A nanobody against the spore protease YyaC

The target is the spore protease YyaC from Gorillibacterium, possibly a single domain of it.

Target sequence: MGNTVNAENLIEKLSEVWRKQGPTSKVAFICVGSDMSTGDSFGPIVGTLLSEAGYKYVTGTLEQPCDSSNLLERLKELPAETSILAIDSCVGVSVGCFQVNGQPLAPGKFMGKPLPHVGLASLLAVVCRNTENPYRALQTASLHRVMTMAKQTAAAIMKVLPLD

Starting nanobody: EVQLVESGGGLVQAGGSLRLSCAASGSSFSTSEKRWYRQAPGKQRELVASIDKDGNTNYVDSVKGRFTISRDNAENTLYLQMNSLKPEDTAVYYCWDRNTEPYPLDYWGQGTQVTVSS

Backbone model:
Amino acid sequence: MGNTVNAENLIEKLSEVWRKQGPTSKVAFICVGSDMSTGDSFGPIVGTLLSEAGYKYVTGTLEQPCDSSNLLERLKELPAETSILAIDSCVGVSVGCFQVNGQPLAPGKFMGKPLPHVGLASLLAVVCRNTENPYRALQTASLHRVMTMAKQTAAAIMKVLPLD
Amino acid sequence: EVQLVESGGGLVQAGGSLRLSCAASGSSFSTSEKRWYRQAPGKQRELVASIDKDGNTNYVDSVKGRFTISRDNAENTLYLQMNSLKPEDTAVYYCWDRNTEPYPLDYWGQGTQVTVSS
């Protein structure tokens, strides 16, 4: 509910929420999305930035996106001892803000079957406004906004969850 | 697939006790860490207690000495004994399991409401 923050407050909010989840020392990032639309590319862009920075347990990059069609197969690749931070985009009122929750991401369904909820916590970027058709809204989200928010997210993660 | 179902919540007066249960289905109950979380109205979900595969426990300071986490691997059940309940313990309580099969995921239950009246 009160978990929506702008970029200026993202580091503090992420640190606060993550600490309360009792995470292990190893963190895995599940960056959900697709390179097939600008709004859905937020997760893969964050994943690419983290992978390029040297983070070991990153799932979902522009080169190898993690989306609903391959989520289950990609999850099998994760080490058991990692604490998962799920990263995705959404539509909403507070465009340009982030929702940081001590709740898992609910990725929906694939081929009629519900997908498992992912993460000890989740971070969602509000990349475009609510509409009656969220999938269409995400397809036309501003690439500049998505890139900006992805950079802000990766920077916040590097501050809160620095490499050893 | 792992499924977790909590039970044992309810309304209780301050100073009272409740015992929460979490029934797990799935093959890997005995080999994974188990936890209880809670989420009070308007707050983030937070860790309450944990128990690892070797039986080592940890508690958040606000519940130490009052709550006891335990597991029964034969019954595939996780418990939280809550004594000396306070109004600030009012929350939805969720069990959590980390399992490697079929996937290394955090598995969450749907939650059970605990309400402590003064």
């Amino acid at each position: 509910m009160g978990n929506t923050v702008n970029a200026e407050n993202l580091i503090e909010k992420l640190s606060e929420v993550w600490r309360k989840q009792g995470p292990t020392s190893k963190v895995a990032f599940i960056c959900v999305g697709s390179d097939m639309s600008t709004g859905d590319s937020f997760g893969p862009i964050v994943g690419t930035l983290l992978s390029e920075a040297g983070y070991k347990y990153v799932t979902g990059t522009l080169e190898q996106p993690c989306d609903s069609s391959n989520l289950l197969e990609r999850l099998k690749e994760l080490p058991a001892e990692t604490s998962i931070l799920a990263i995705d985009s959404c539509v909403g009122v507070s465009v340009g803000c982030f929702q940081v929750n001590g709740q898992p991401l609910a990725p929906g369904k694939f081929m009629g079957k519900p997908l498992p909820h992912v993460g000890l916590a989740s971070l969602l970027a509000v990349v475009c406004r609510n509409t009656e058709n969220p999938y269409r809204a995400l397809q036309t989200a501003s690439l500049h906004r998505v890139m900006t928010m992805a950079k802000q997210t990766a920077a916040a993660i590097m501050k809160v969850l620095p490499l050893d | 697939e792992v499924q977790l179902v909590e039970s044992g919540g309810g309304l209780v007066q301050a100073g009272g006790s409740l015992r929460l249960s979490c029934a797990a289905s799935g093959s890997s109950f005995s080999t994974s860490e188990k936890r209880w979380y809670r989420q009070a109205p308007g707050k983030q979900r937070e860790l309450v207690a944990s128990i690892d595969k070797d039986g080592n426990t940890n508690y958040v300071d606000s519940v130490k000495g009052r709550f006891t986490i335990s597991r029964d691997n034969a019954e595939n059940t996780l418990y939280l004994q809550m004594n000396s309940l306070k109004p600030e313990d009012t929350a939805v309580y969720y069990c959590w399991d980390r399992n490697t099969e079929p996937y290394p995921l955090d598995y969450w239950g749907q939650g059970t409401q605990v309400t402590v009246s003064s």

The site spans a helical stretch and its adjoining loop around Lys20, Gln21 and Gly22, a second helix bearing Leu72, Leu75 and Lys76, the segment running on to Ile84, and a loop from Pro116 to Leu120. Numbering runs straight along each chain, without an antibody scheme. Nothing here is measured in a lab: the structures, and the verdict on each change, come from computer prediction.

Every swap is made in the nanobody, on the best design so far, called the reference.

1. Q: CDR3's Pro102 grazes target Lys76, and Leu105 rests against target Leu75 and Pro116. What follows from proline 102 to aspartate with leucine 105 to isoleucine? A: The design is a far poorer predicted binder, with no reliable placement on the target. Either a lost proline ring or a rebranched side chain could disturb the loop; this pair cannot tell us which.

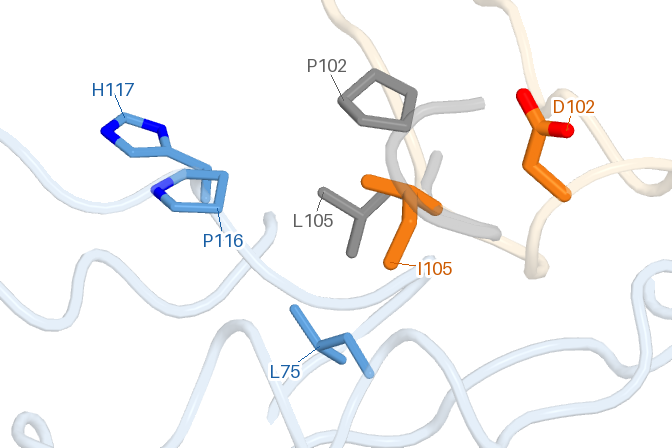
Asp102 and Ile105 overlaid on the reference pose near target Leu75, Pro116 and His117, with old side chains gray, new ones orange and target residues blue. Dashes in these pictures mark polar contacts in a single prediction; the text counts only contacts that most of the models share.

2. Q: CDR1's Arg35 hydrogen-bonds to the backbone of target Gln21 and Gly22, while Leu105 meets Leu75 and Pro116. How do arginine 35 to glycine and leucine 105 to phenylalanine fare? A: A much poorer predicted binder results, its position uncertain. Glycine has no side chain for those bonds, and phenylalanine may be too bulky.

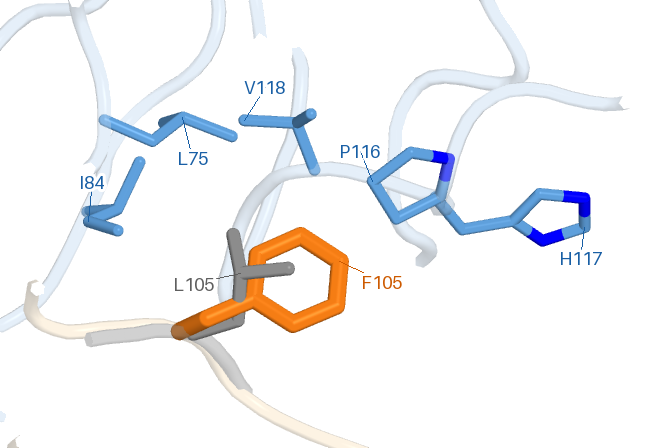
Phe105 overlaid on the reference pose near target Leu75, Ile84 and Pro116.

3. Q: CDR3's Thr100 only brushes target Ala80. What about threonine 100 to proline, plus leucine 105 to tyrosine beside target Leu75 and Pro116? A: This is a far poorer predicted binder, and no dependable complex emerges. Proline may constrain the loop awkwardly, or tyrosine may crowd a nonpolar patch.

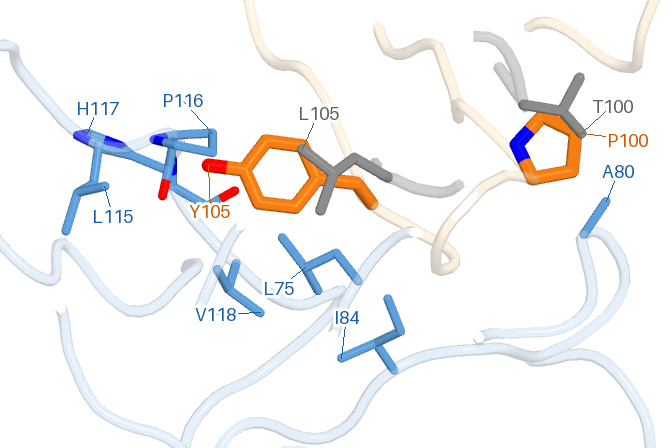
Pro100 and Tyr105 overlaid on the reference pose near target Leu75, Ala80, Ile84 and Pro116.

4. Q: CDR3's Arg98 hydrogen-bonds to target Thr82 and the backbone of Ala80 and Thr82. What if we combine arginine 98 to phenylalanine with leucine 105 to valine, at the Leu75 and Pro116 contact? A: We get a much poorer predicted binder with no trustworthy pose. Phenylalanine cannot donate those bonds, and valine has less reach; either could matter.

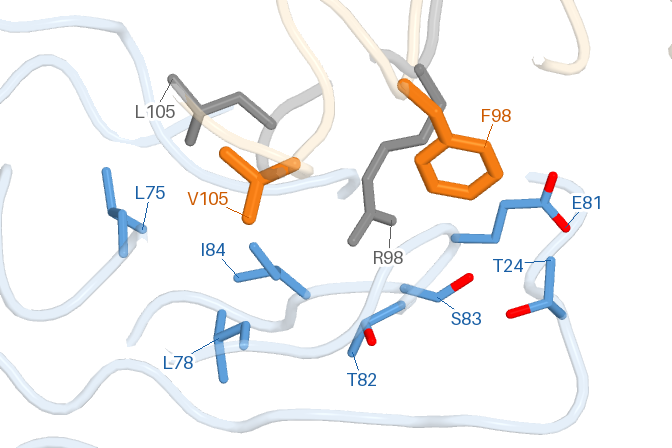
Phe98 and Val105 near target Leu75, Leu78, Thr82 and Ile84.

5. Q: Arg35 holds the target backbone at Gln21 and Gly22, and CDR3's Trp96 lies against target Leu120. What comes of arginine 35 to alanine with tryptophan 96 to isoleucine? A: The pair makes a far poorer predicted binder, without a settled position. Hydrogen-bond donors and a broad aromatic face go together, so their costs cannot be separated.

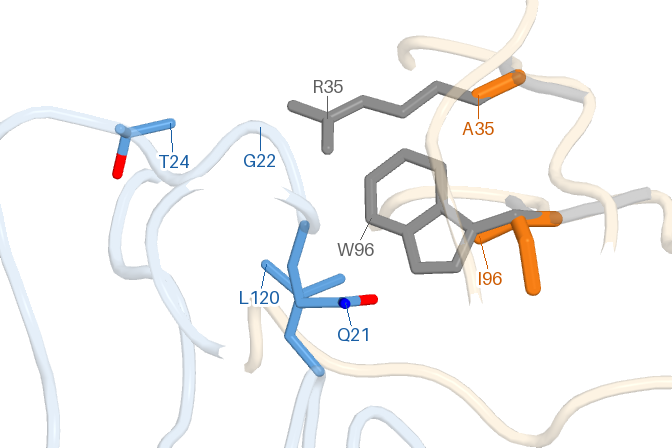
Ala35 and Ile96 overlaid on the reference pose near target Gln21, Gly22 and Leu120.

6. Q: CDR3's Tyr103 lies along target Leu72, Leu75 and Lys76. What does tyrosine 103 to methionine do? A: Alone, it yields a much poorer predicted binder that the model cannot place reliably. A flexible chain probably covers this helix less well than tyrosine's flat ring.

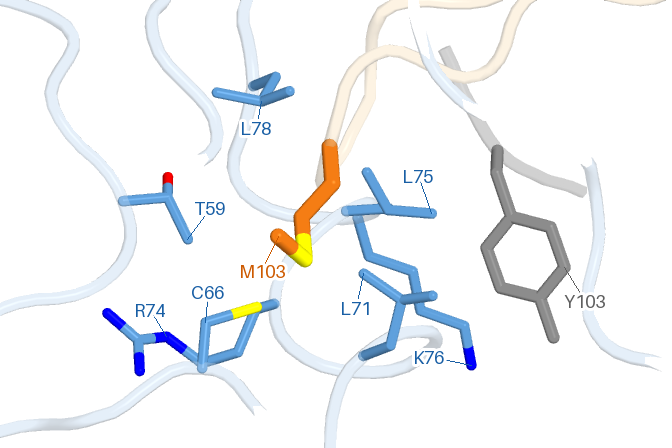
Met103 overlaid on the reference pose near target Leu75, Lys76 and Leu78.

7. Q: Pro102 makes only glancing contact with target Lys76. What happens with proline 102 to aspartate by itself? A: The design is a far poorer predicted binder, its pose unresolved despite the opposite charge nearby. So slight a contact explains little; proline more likely shapes the loop. This swap could account for design 1 by itself.

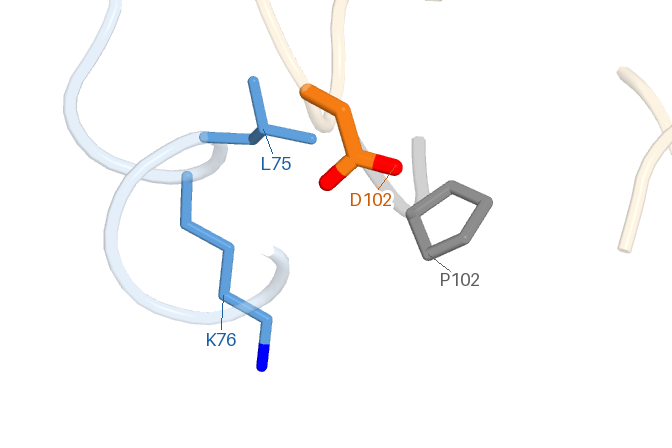
Asp102 overlaid on the reference pose near target Leu75 and Lys76.

8. Q: Pro102 skims target Lys76, and the nanobody's Pro104 nestles against target Leu75 and Leu78. How about proline 102 to phenylalanine with proline 104 to alanine? A: Out comes a much poorer predicted binder, with no convincing fit. Removing both prolines may loosen the loop around Tyr103, though neither swap is isolated.

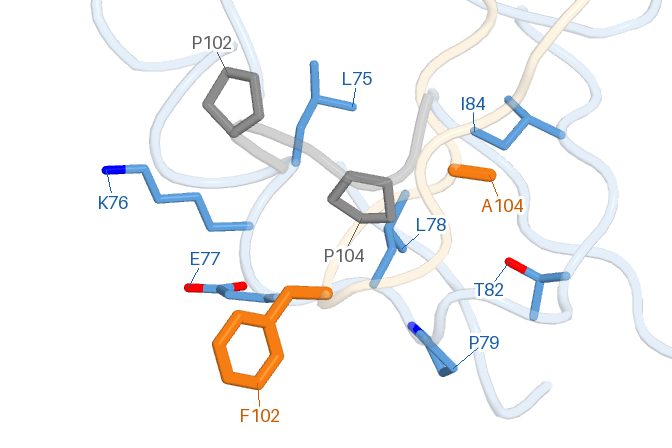
Phe102 and Ala104 overlaid on the reference pose near target Leu75, Lys76 and Leu78.

9. Q: Arg35 donates hydrogen bonds to target Gln21 and Gly22. Where does arginine 35 to lysine lead? A: To a far poorer predicted binder, uncertainly positioned. The positive charge remains, so the backbone there probably needs arginine's reach and forked array of donors.

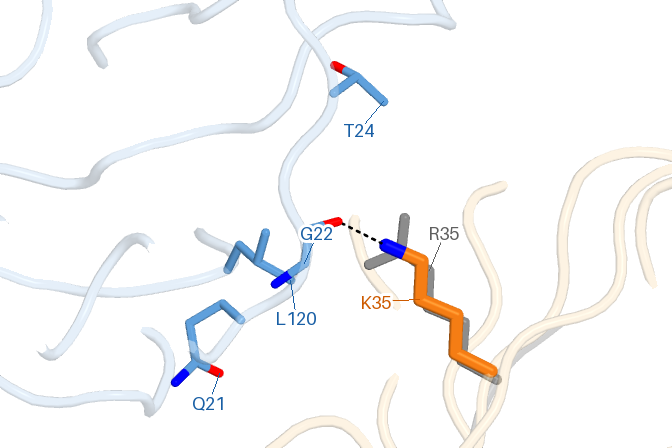
Lys35 near target Gln21, Gly22, Thr24 and Leu120.

10. Q: Tyr103 covers target Leu72, Leu75 and Lys76, and neighbouring Pro104 meets Leu75 and Leu78. What of tyrosine 103 to tryptophan with proline 104 to alanine? A: This too is a much poorer predicted binder, lacking a dependable pose. The larger ring may fit badly, or the loop may miss its proline.

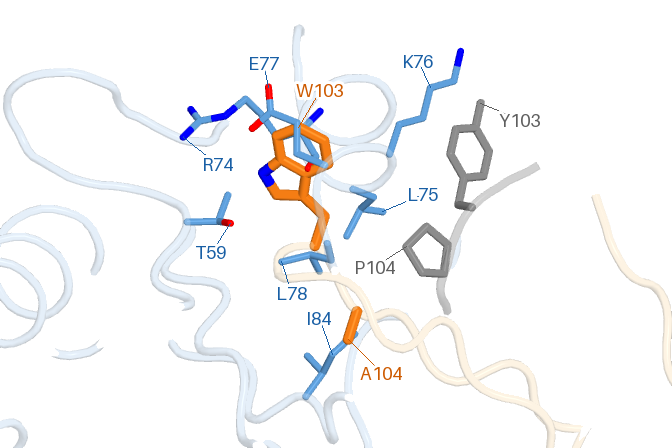
Trp103 and Ala104 overlaid on the reference pose near target Leu75, Lys76 and Leu78.

11. Q: Arg35 bonds to target Gln21 and Gly22, while Tyr103 leans on the Leu75 helix. How do arginine 35 to glutamine and tyrosine 103 to phenylalanine compare with the reference? A: They give a far poorer predicted binder with no clear placement. Shorter, neutral glutamine could suffice to explain it, so we cannot conclude that tyrosine's hydroxyl is needed.

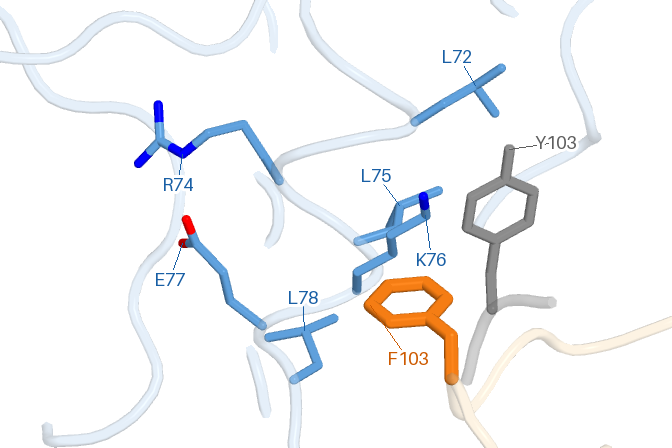
Phe103 overlaid on the reference pose near target Leu72, Leu75 and Lys76.

12. Q: Arg98 reaches target Ala80 and Thr82 with hydrogen bonds. What is the effect of arginine 98 to asparagine? A: A much poorer predicted binder, whose complex stays undefined. Asparagine can donate hydrogen bonds, but it is uncharged and probably too short to span the gap.

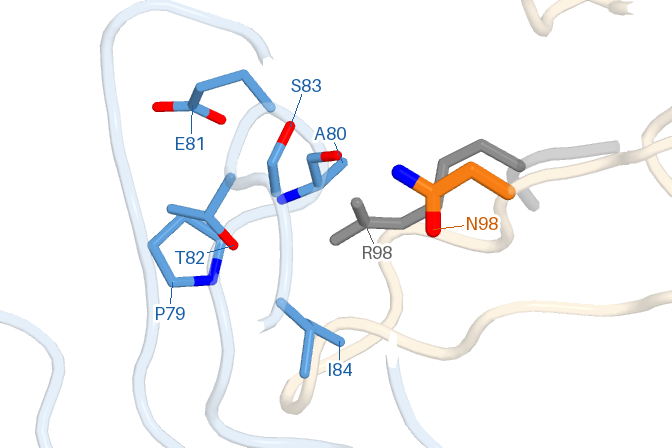
Asn98 overlaid on the reference pose near target Ala80, Glu81 and Thr82.

13. Q: Thr100 sits at the fringe, just brushing target Ala80. How does threonine 100 to serine fare? A: It is a better predicted binder and becomes the reference. Ser100 makes no lasting target contact, and framework Gln39 loses its hydrogen bond to target Gln103. The contacts do not explain the gain; perhaps shedding a methyl group eases the loop.

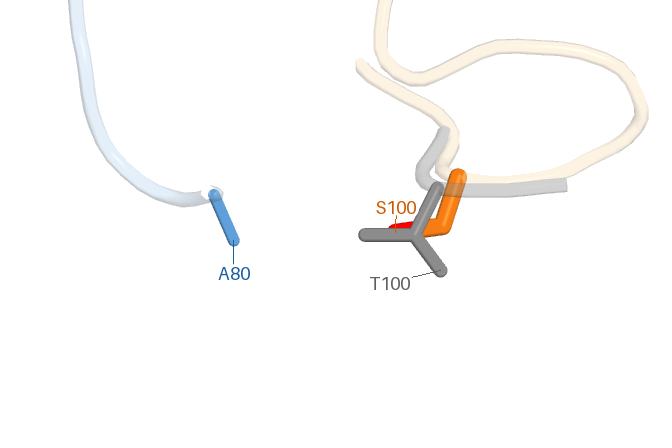
Ser100 near target Ala80.

14. Q: With Ser100 in place, what follows from arginine 35 to tyrosine, at the bonds to target Gln21 and Gly22, with proline 102 to valine, near target Lys76? A: Against the new reference, this is a far poorer predicted binder with no credible pose. Both positions have already proved sensitive alone, so either may be responsible.

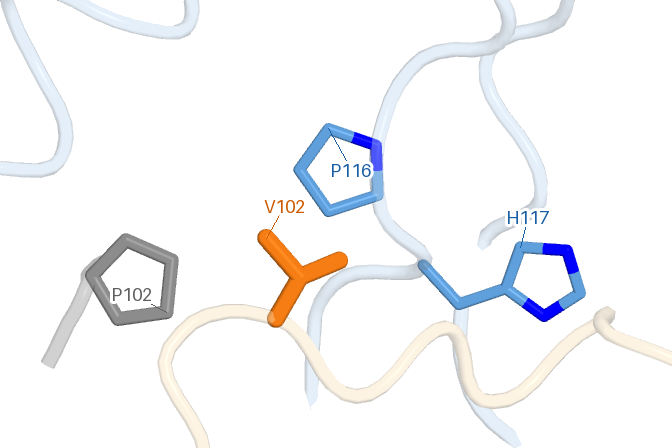
Val102 overlaid on the reference pose near target Pro116 and His117.

15. Q: CDR1's Ser28 has no lasting target contact, and Leu105 rests on target Leu75 and Pro116. What about serine 28 to threonine with leucine 105 to isoleucine? A: The result is a better predicted binder, and both swaps are kept. Thr28 stays out of steady contact, while Ile105 keeps leucine's partners and adds target Ile84. Arg98 also settles against Ile84 and regains a hydrogen bond to Thr82. Closer nonpolar packing is the likely reason, though neither swap is tested alone.

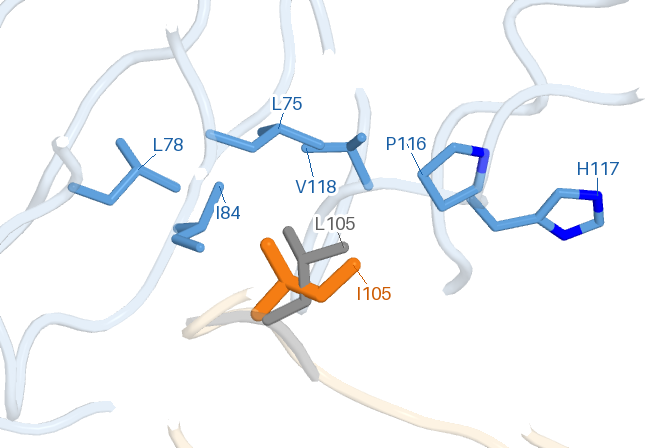
Ile105 near target Leu75, Ile84 and Pro116.

The best design overall carries Thr28, Ser100 and Ile105. It is a far better predicted binder than the start, with a confidently modelled interface.

Final nanobody: EVQLVESGGGLVQAGGSLRLSCAASGSTFSTSEKRWYRQAPGKQRELVASIDKDGNTNYVDSVKGRFTISRDNAENTLYLQMNSLKPEDTAVYYCWDRNSEPYPIDYWGQGTQVTVSS

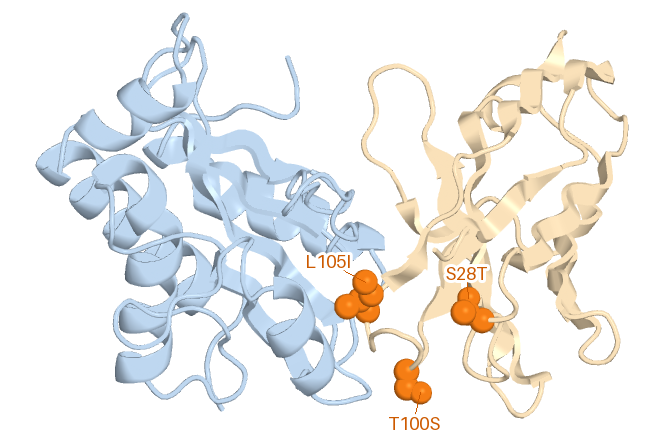
The final complex, target pale blue and nanobody pale orange, with side chains that differ from the start as orange spheres.

What does this target want? The predictions favor arginine at nanobody positions 35 and 98, donating hydrogen bonds to the target backbone at Gln21 and Gly22 and around Thr82. They favor a nonpolar CDR3 face against target Leu75 and its neighbours: a tyrosine ring at 103, flanked by prolines, and isoleucine at 105 reaching Ile84 and Pro116. Small serine suits position 100.

Target Leu120 is covered by Trp96, Asp106 and Trp108, while framework Tyr37, Gln44, Arg45 and Leu47 add hydrogen bonds, including to target Lys20 and Gln21; none is varied alone. The predictions argue against shortening either arginine, replacing Pro102 or putting a flexible chain at 103. Aromatics at 105 and alanine at 104 look unfavorable too, but appear only alongside other swaps.